# Shaping a nanobody against an S1 motif domain-containing protein

The target is an S1 motif domain-containing protein from Lentzea.

Target sequence: MPVWFRRQPRYGPGVDEDQQRWERFSAHLELGQRFTGTVVLVPRPGAIGVFVDLGLPFGGFVDVLRLPREVERWPQVGTVTTFEVVWFDDRQQIRLKPLDPAYCA

Starting nanobody, numbered sequentially along the chain: QVQLQESGGGLVQPGGSLRLSCAASGTISSYRPMGWYRQAPGKERELVASIYGDDITDYAESVEGRFTISRDNVKNTLYLQMNSLKPEDTAMYYCRDYFTSSWGQGTQVTVSS

Folding the sequences together gives this model.
Amino acid sequence: MPVWFRRQPRYGPGVDEDQQRWERFSAHLELGQRFTGTVVLVPRPGAIGVFVDLGLPFGGFVDVLRLPREVERWPQVGTVTTFEVVWFDDRQQIRLKPLDPAYCA
Amino acid sequence: QVQLQESGGGLVQPGGSLRLSCAASGTISSYRPMGWYRQAPGKERELVASIYGDDITDYAESVEGRFTISRDNVKNTLYLQMNSLKPEDTAMYYCRDYFTSSWGQGTQVTVSS
């Protein structure tokens, strides 16, 4: 596929099956729902955010705006803590905020 | 559950190139963080490269400029293009899906004259 189309449709049969699994899964999610999760990736401390394994088929993401400005207060890879769902959409990603005050913005 | 299978390893001379592939069954979609790790004999597994979000990439300092991580979300495949290979790159290479904590079985890369 040429890269000249910046927003290539990604809706082939395999993508449709993934999206259907997400839609079935996310029908059970609620804003404010709480999970214990493990931080598994911090791509750029102080920027972007952190990725969280929730023990679910889909993972979580905490945006940098939900984390302290002081990077030394960020949860590290391997940190297990509690999160709250703040958003989810068609990106197959659960948007979270931390609940432990040590990690809150 | 995502199952991962690496391929493309082999024996190569210093300065050579290899392209590793990691085929995934299931939900290897955009925004899933994935990575390549390697483990040399007697050493712990170390992160080589990661990819996340809209294909933003990060690399270990020892491979930056020589290795390129990429993925094809239609084919559910993660790649590692390894150029200018050195004997120090000799290791078993593994791919990982961070959201399910899944690993592949590994593919051996050996760089020797």
């Amino acid at each position: 596929m040429p890269v000249w189309f910046r927003r290539q449709p990604r809706y082939g049969p395999g993508v449709d099956e993934d999206q259907q699994r997400w839609e079935r899964f996310s029908a059970h999610l609620e804003l404010g729902q709480r999970f214990t999760g493990t931080v598994v990736l911090v791509p750029r401390p102080g920027a972007i955010g952190v990725f969280v394994d929730l023990g679910l088929p889909f993972g979580g993401f905490v945006d940098v705006l939900r984390l302290p400005r002081e990077v030394e207060r960020w949860p590290q890879v391997g940190t297990v803590t509690t999160f709250e769902v703040v958003w989810f959409d068609d990106r197959q990603q659960i948007r979270l905020k931390p609940l432990d005050p040590a990690y809150c913005a | 559950q995502v199952q991962l299978q690496e391929s493309g390893g082999g024996l190569v001379q210093p300065g050579g190139s290899l392209r590793l592939s990691c085929a995934a069954s299931g939900t290897i979609s955009s925004y899933r963080p994935m990575g390549w790790y390697r483990q040399a004999p007697g050493k712990e597994r170390e992160l080589v490269a990661s990819i996340y979000g809209d294909d933003i990439t990060d690399y270990a300092e020892s491979v930056e400029g020589r290795f390129t991580i990429s993925r094809d979300n239609v084919k559910n495949t993660l790649y590692l293009q390894m150029n200018s290979l050195k004997p120090e790159d000799t290791a078993m290479y593994y791919c990982r899906d961070y959201f399910t904590s899944s690993w592949g079985q590994g593919t051996q890369v050996t760089v020797s004259s």

Every structure and binding outcome described here is a computational prediction rather than a measurement.

## The CDR3 and CDR2 loops

The first candidate carries F99I in the binder's CDR3 and is predicted to boost binding greatly. With Phe99, the nanobody cannot be placed reliably on the target, whereas Ile99 settles against target Gly59. Glycine has no side chain, so its partner must approach the backbone itself, and a compact, branched side chain may fit here more easily than an aromatic ring. This candidate becomes the baseline, the design on which further mutations are made.

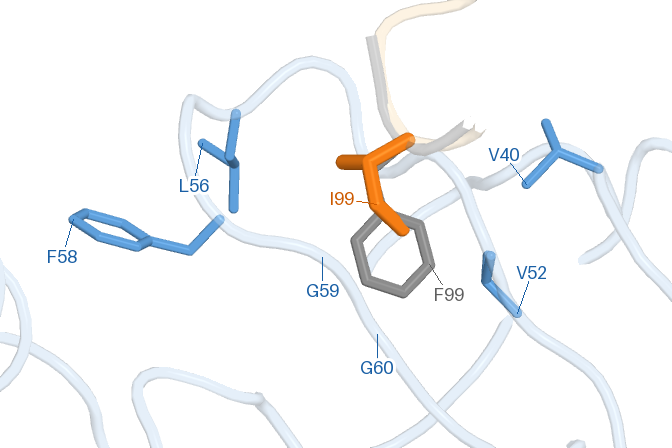
F99I near target Val40, Val52, Leu56, Phe58, Gly59 and Gly60, with the old binder overlaid on the new pose, the old side chain gray, the new one orange and target residues blue. Each close-up shows one of several predicted models, with close polar atoms joined by dashes; only those that persist from model to model count as bonds in the text.

In CDR2, T57Q is predicted to diminish binding sharply. Binder Thr57 forms a hydrogen bond to target Arg44 through its backbone, but Gln57 finds no lasting partner and the nanobody shifts. Glutamine has the same backbone atoms, so the loss is probably indirect: a different side chain may change how the loop sits. Thr57 stays.

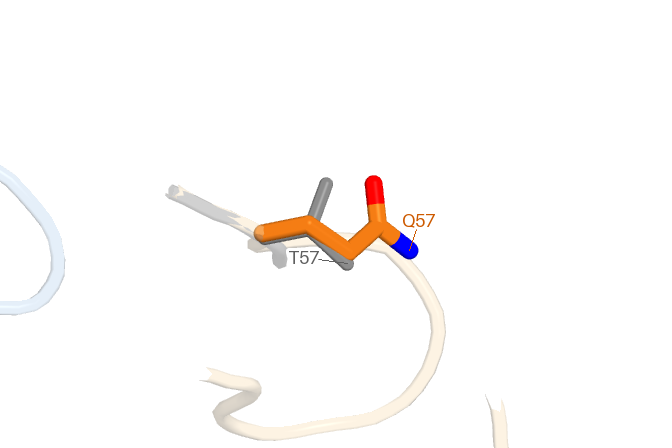
T57Q, with the old binder overlaid on the new pose and no target residue near enough to draw.

## Side chains of CDR1 and CDR3

The CDR1 mutation Y31Q is predicted to diminish binding by a wide margin. The ring of binder Tyr31 lies against target Arg91; Gln31 loses that contact, and the nanobody adopts another orientation. Arginine offers a hydrocarbon stem as well as a charge, and a flexible, polar glutamine may cover it poorly. The baseline is unchanged.

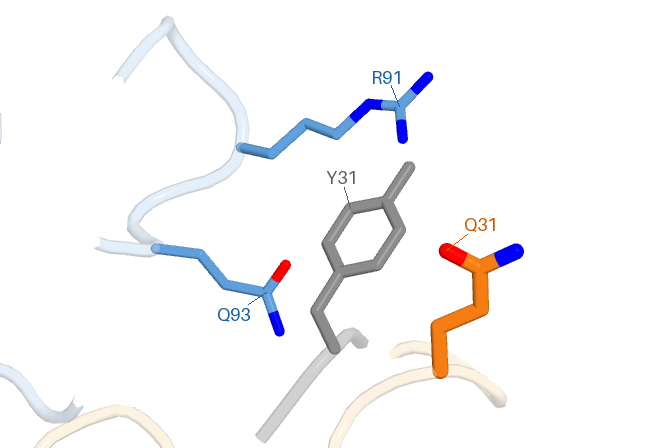
Y31Q beside target Arg91 and Gln93.

P33S, also in CDR1, is predicted to diminish binding severely. Binder Pro33 rests on target Leu41 and Phe51, and with serine there the complex has no dependable arrangement. Proline both supplies a small nonpolar surface and restricts the backbone. Serine does neither, and either loss could account for the result, so Pro33 is retained.

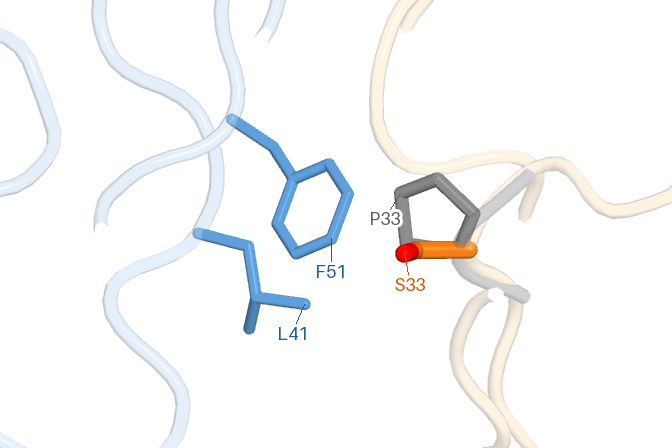
P33S near target Leu41 and Phe51, with the variant overlaid on the earlier design's pose.

A candidate with Y98H in CDR3 is predicted to diminish binding strongly. Binder Tyr98 leans on target Leu41, while the histidine variant cannot be positioned with confidence. Although histidine is aromatic too, its smaller, more polar ring is probably a poorer partner for leucine. The baseline keeps Tyr98.

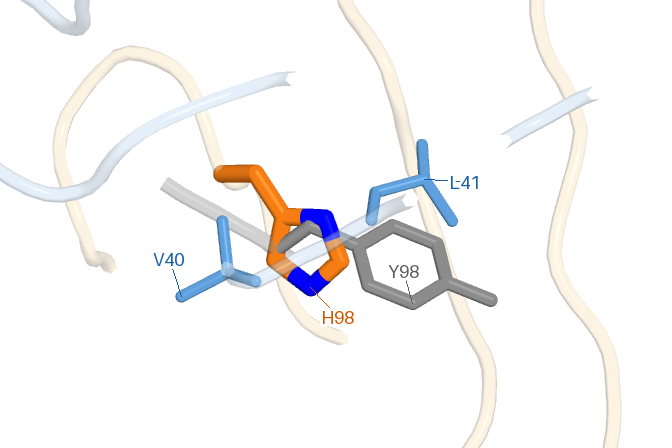
Y98H beside target Val40 and Leu41.

At the next position, I99W is predicted to diminish binding greatly. Where binder Ile99 simply rests against target Gly59, Trp99 reaches target Phe51, Gln92 and Gln93, and hydrogen-bonds to the backbones of Gly59 and Arg91. However, the nanobody shifts: binder Arg32 loses its hydrogen bond to the backbone of target Pro57, and binder Thr57 loses its bond to target Arg44. The bulky indole seems to win local contacts at the expense of the other loops, and Ile99 remains.

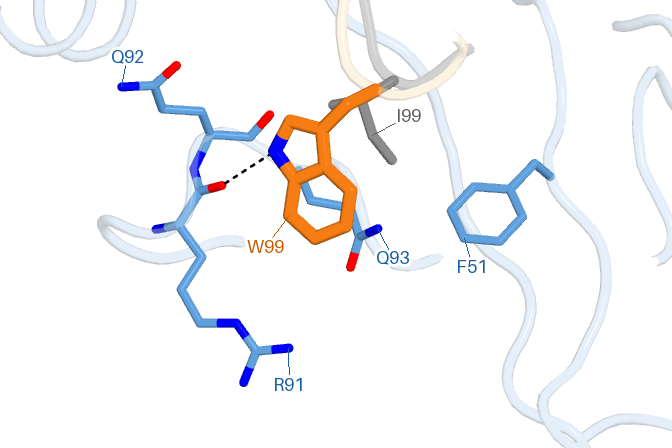
I99W among target Phe51, Arg91, Gln92 and Gln93, with the old binder overlaid on the new pose.

Back in CDR1, S29N is predicted to diminish binding steeply. Binder Ser29 only grazes target Arg91 and Gln92, yet with Asn29 the nanobody docks differently and this position has no consistent partner. Such light contacts do not explain so large an effect, though room for a bigger side chain may be limited. Ser29 is kept.

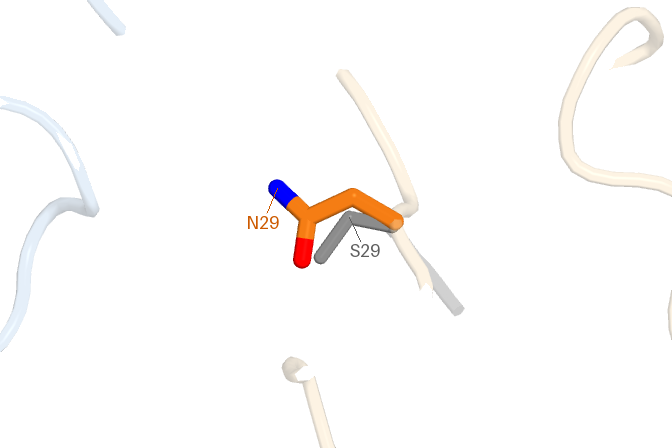
S29N, with the old binder overlaid on the new pose and no target residue within drawing range.

T27R, earlier in the same loop, is predicted to diminish binding substantially. Binder Thr27 brushes target Asp18, Arg21, Phe58 and Gln92. Arg27 lies against Asp18 and bonds to it through its own backbone, without the salt bridge that the opposite charges might suggest. As the nanobody shifts, binder Ser101 gains a hydrogen bond to target Asp53, but binder Thr57 again lets go of target Arg44. That loss may outweigh the gains, and the mutation is dropped.

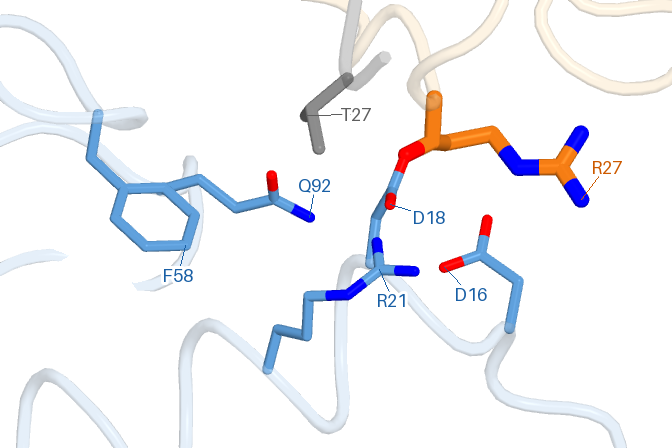
T27R near target Asp16, Asp18, Arg21, Phe58 and Gln92.

## Across the three loops

Together, Y31V in CDR1 and T57S in CDR2 are predicted to boost binding. In a shifted pose, binder Val31 keeps the contact that tyrosine makes with target Arg91, and also meets target Gln93, to which its backbone forms a hydrogen bond. Binder Ser57, a small hydroxyl residue like threonine, preserves the backbone bond to target Arg44. The loops may seat more comfortably, but this candidate cannot show which mutation is responsible. Both enter the baseline.

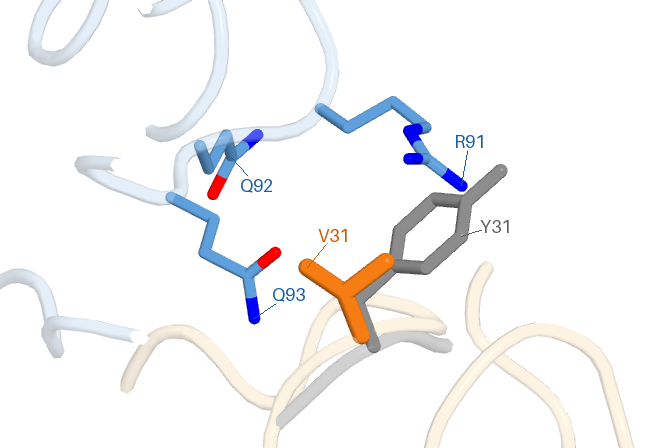
Y31V beside target Arg91, Gln92 and Gln93.

The CDR3 mutation T100G is predicted to boost binding further. Binder Thr100 has no persistent contact with the target, whereas the backbone of Gly100 hydrogen-bonds to target Asp53. Nearby, binder Tyr98 now reaches target Val40. Glycine allows backbone angles that threonine resists, which plausibly lets the loop follow the target surface more closely. Gly100 is carried forward.

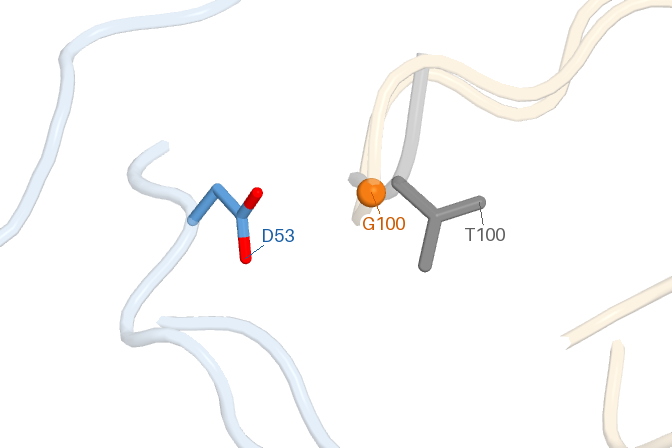
T100G beside target Asp53.

Combining Y52S and I56F in CDR2 is predicted to diminish binding drastically. In the baseline, binder Tyr52 covers target Pro43, Ile48 and Phe51 and hydrogen-bonds to target Arg44, which binder Ile56 only skims. The double mutant yields no trustworthy placement. Removal of the well-connected tyrosine ring is a plausible cause, but its effect cannot be separated from that of the added phenylalanine. Neither mutation is adopted.

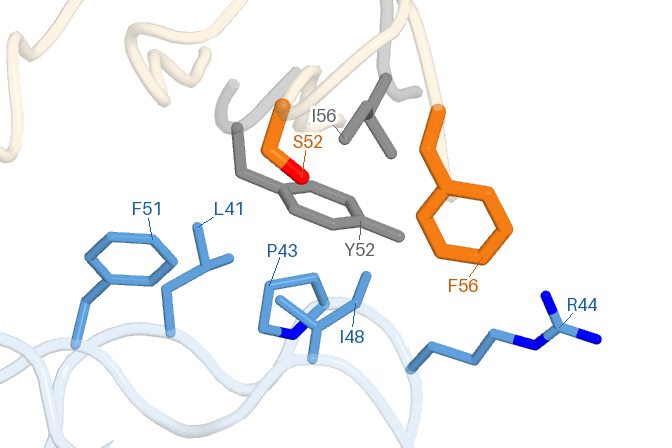
Y52S and I56F near target Leu41, Pro43, Arg44, Ile48 and Phe51.

The CDR1 reversion V31Y is predicted to leave binding about the same. Binder Tyr31 gives up valine's packing against target Gln93, but retains both the backbone hydrogen bond to that residue and the contact with target Arg91. Valine is therefore not required for the bond. This hints that T57S contributes to the earlier paired gain, although the presence of Gly100 makes the comparison indirect. Val31 stays in the baseline.

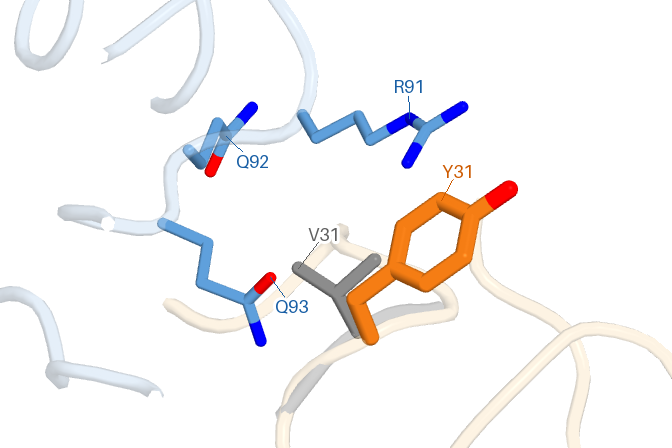
V31Y beside target Arg91, Gln92 and Gln93.

With T27H in CDR1, predicted binding is essentially unchanged. In the current baseline, binder Thr27 sits against target Asp18 and hydrogen-bonds to it. His27 loses the packing but bonds to Asp18 through its backbone. The position seems to allow some variety, although the arginine candidate shows that a bond to Asp18 is no guarantee when the rest of the interface moves. Thr27 is retained.

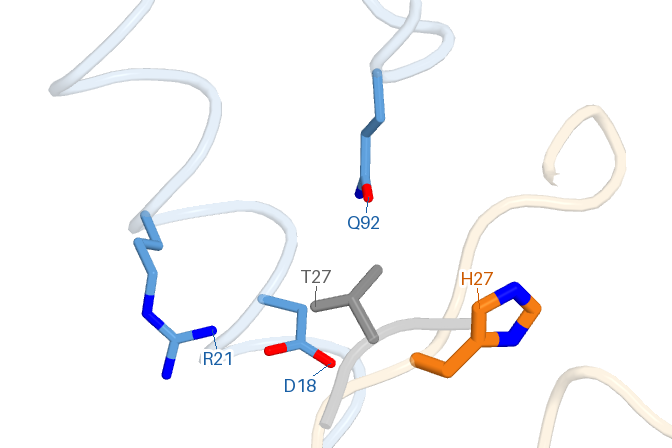
T27H near target Asp18, Arg21 and Gln92.

A candidate pairing T27A in CDR1 with S57D in CDR2 is predicted to diminish binding heavily. Binder Thr27 and Ser57 hold target Asp18 and Arg44, respectively; neither replacement maintains a contact, and the nanobody lies in a different orientation. Aspartate might look like a natural partner for arginine, but the existing bond comes from the binder's backbone and probably depends more on geometry than on charge. Either mutation or both could be responsible, and the baseline stands.

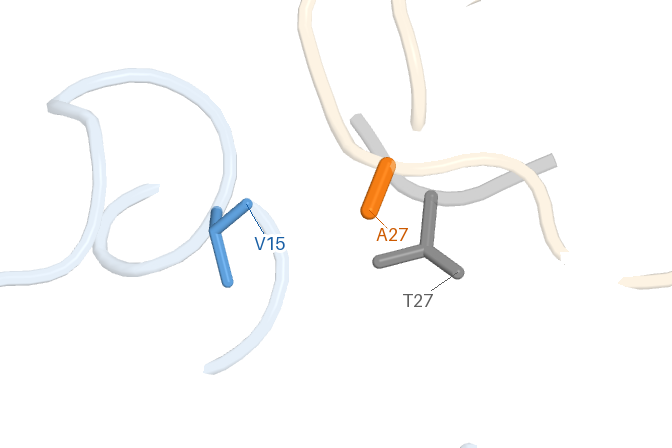
T27A near target Val15, with the old binder overlaid on the new pose.

## The surface around target Phe51 and Gly59

P33Y in CDR1 is predicted to diminish binding sharply. Binder Pro33 fits against target Phe51 in the baseline, and the tyrosine variant has no well-defined position on the target. Since both small serine and large tyrosine fare badly, the relevant property is probably proline's compact ring or its restraint on the loop. Pro33 stays.

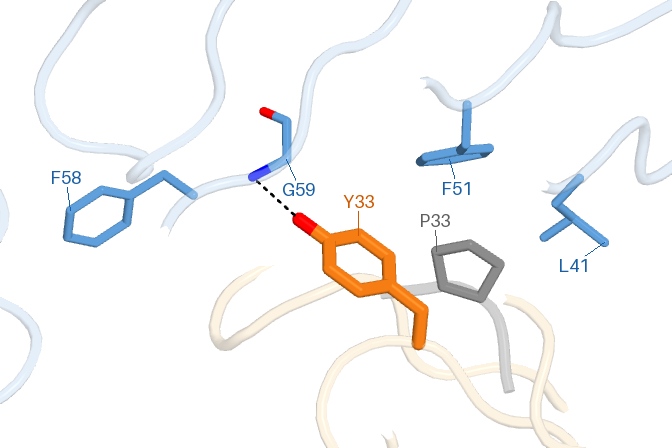
P33Y near target Leu41, Phe51, Phe58 and Gly59.

Repeated on the current baseline, I99W in CDR3 is again predicted to diminish binding greatly. Binder Trp99 keeps isoleucine's contact with target Gly59, adds target Phe51, Gly60 and Gln93, and hydrogen-bonds to the backbones of target Val52 and Gly60. Binder Ser50 also meets target Leu41, and binder Ser101 bonds to target Asp53.

In exchange, binder Ser29 parts from target Gln92, and binder Gly100 loses its backbone bond to Asp53. The contacts alone do not explain the size of the drop, but in both backgrounds tryptophan appears to make room for itself by disturbing other interactions. Ile99 is kept.

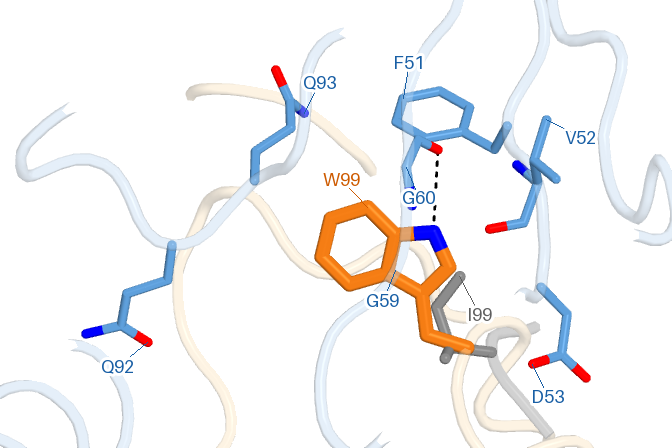
I99W among target Phe51, Val52, Asp53, Gly59, Gly60, Gln92 and Gln93.

## The whole interface

The best design carries Y31V, T57S, F99I and T100G. Its interface is modelled with confidence, and its predicted binding is far better than that of the starting nanobody.

Final sequence: QVQLQESGGGLVQPGGSLRLSCAASGTISSVRPMGWYRQAPGKERELVASIYGDDISDYAESVEGRFTISRDNVKNTLYLQMNSLKPEDTAMYYCRDYIGSSWGQGTQVTVSS

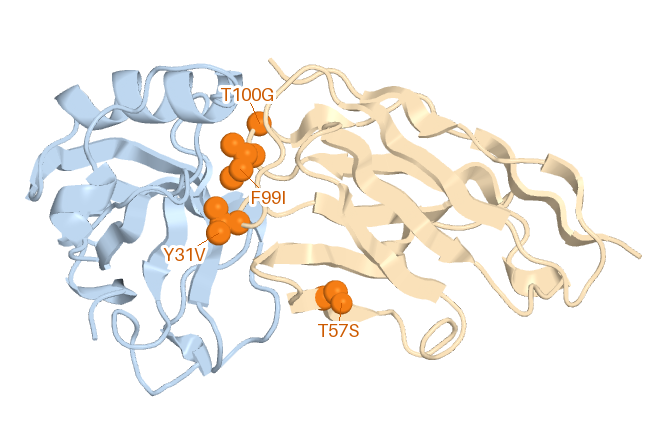
The whole final complex, with the target pale blue, the binder pale orange and the side chains that differ from the start as orange spheres.

The predictions favor a binder whose nonpolar surfaces match the target in shape. Binder Pro33 meets target Phe51, binder Tyr52 covers target Pro43, Ile48 and Phe51, and binder Tyr98 spans target Val40 and Leu41. Against target Gly59, position 99 favors aliphatic isoleucine over phenylalanine or tryptophan. Against target Arg91, position 31 accepts valine or tyrosine.

Among the polar contacts, the predictions favor small residues where the backbone does the bonding: binder Ser57 for target Arg44 and binder Gly100 for target Asp53. Serine suits position 29 beside target Gln92, and threonine or histidine suits position 27 beside target Asp18. Binder Asp54 and Asp58 form salt bridges with target Arg91 and Arg44, respectively, and binder Arg32 bonds to the backbone of target Pro57, although no candidate tests these positions.

The predictions disfavor replacing binder Pro33, putting more polar residues at positions 31 and 98, and introducing arginine at 27, asparagine at 29 or glutamine at 57. Against this target, they reward side chains that keep all three loops engaged over bulky ones that add contacts in one place while breaking them in another.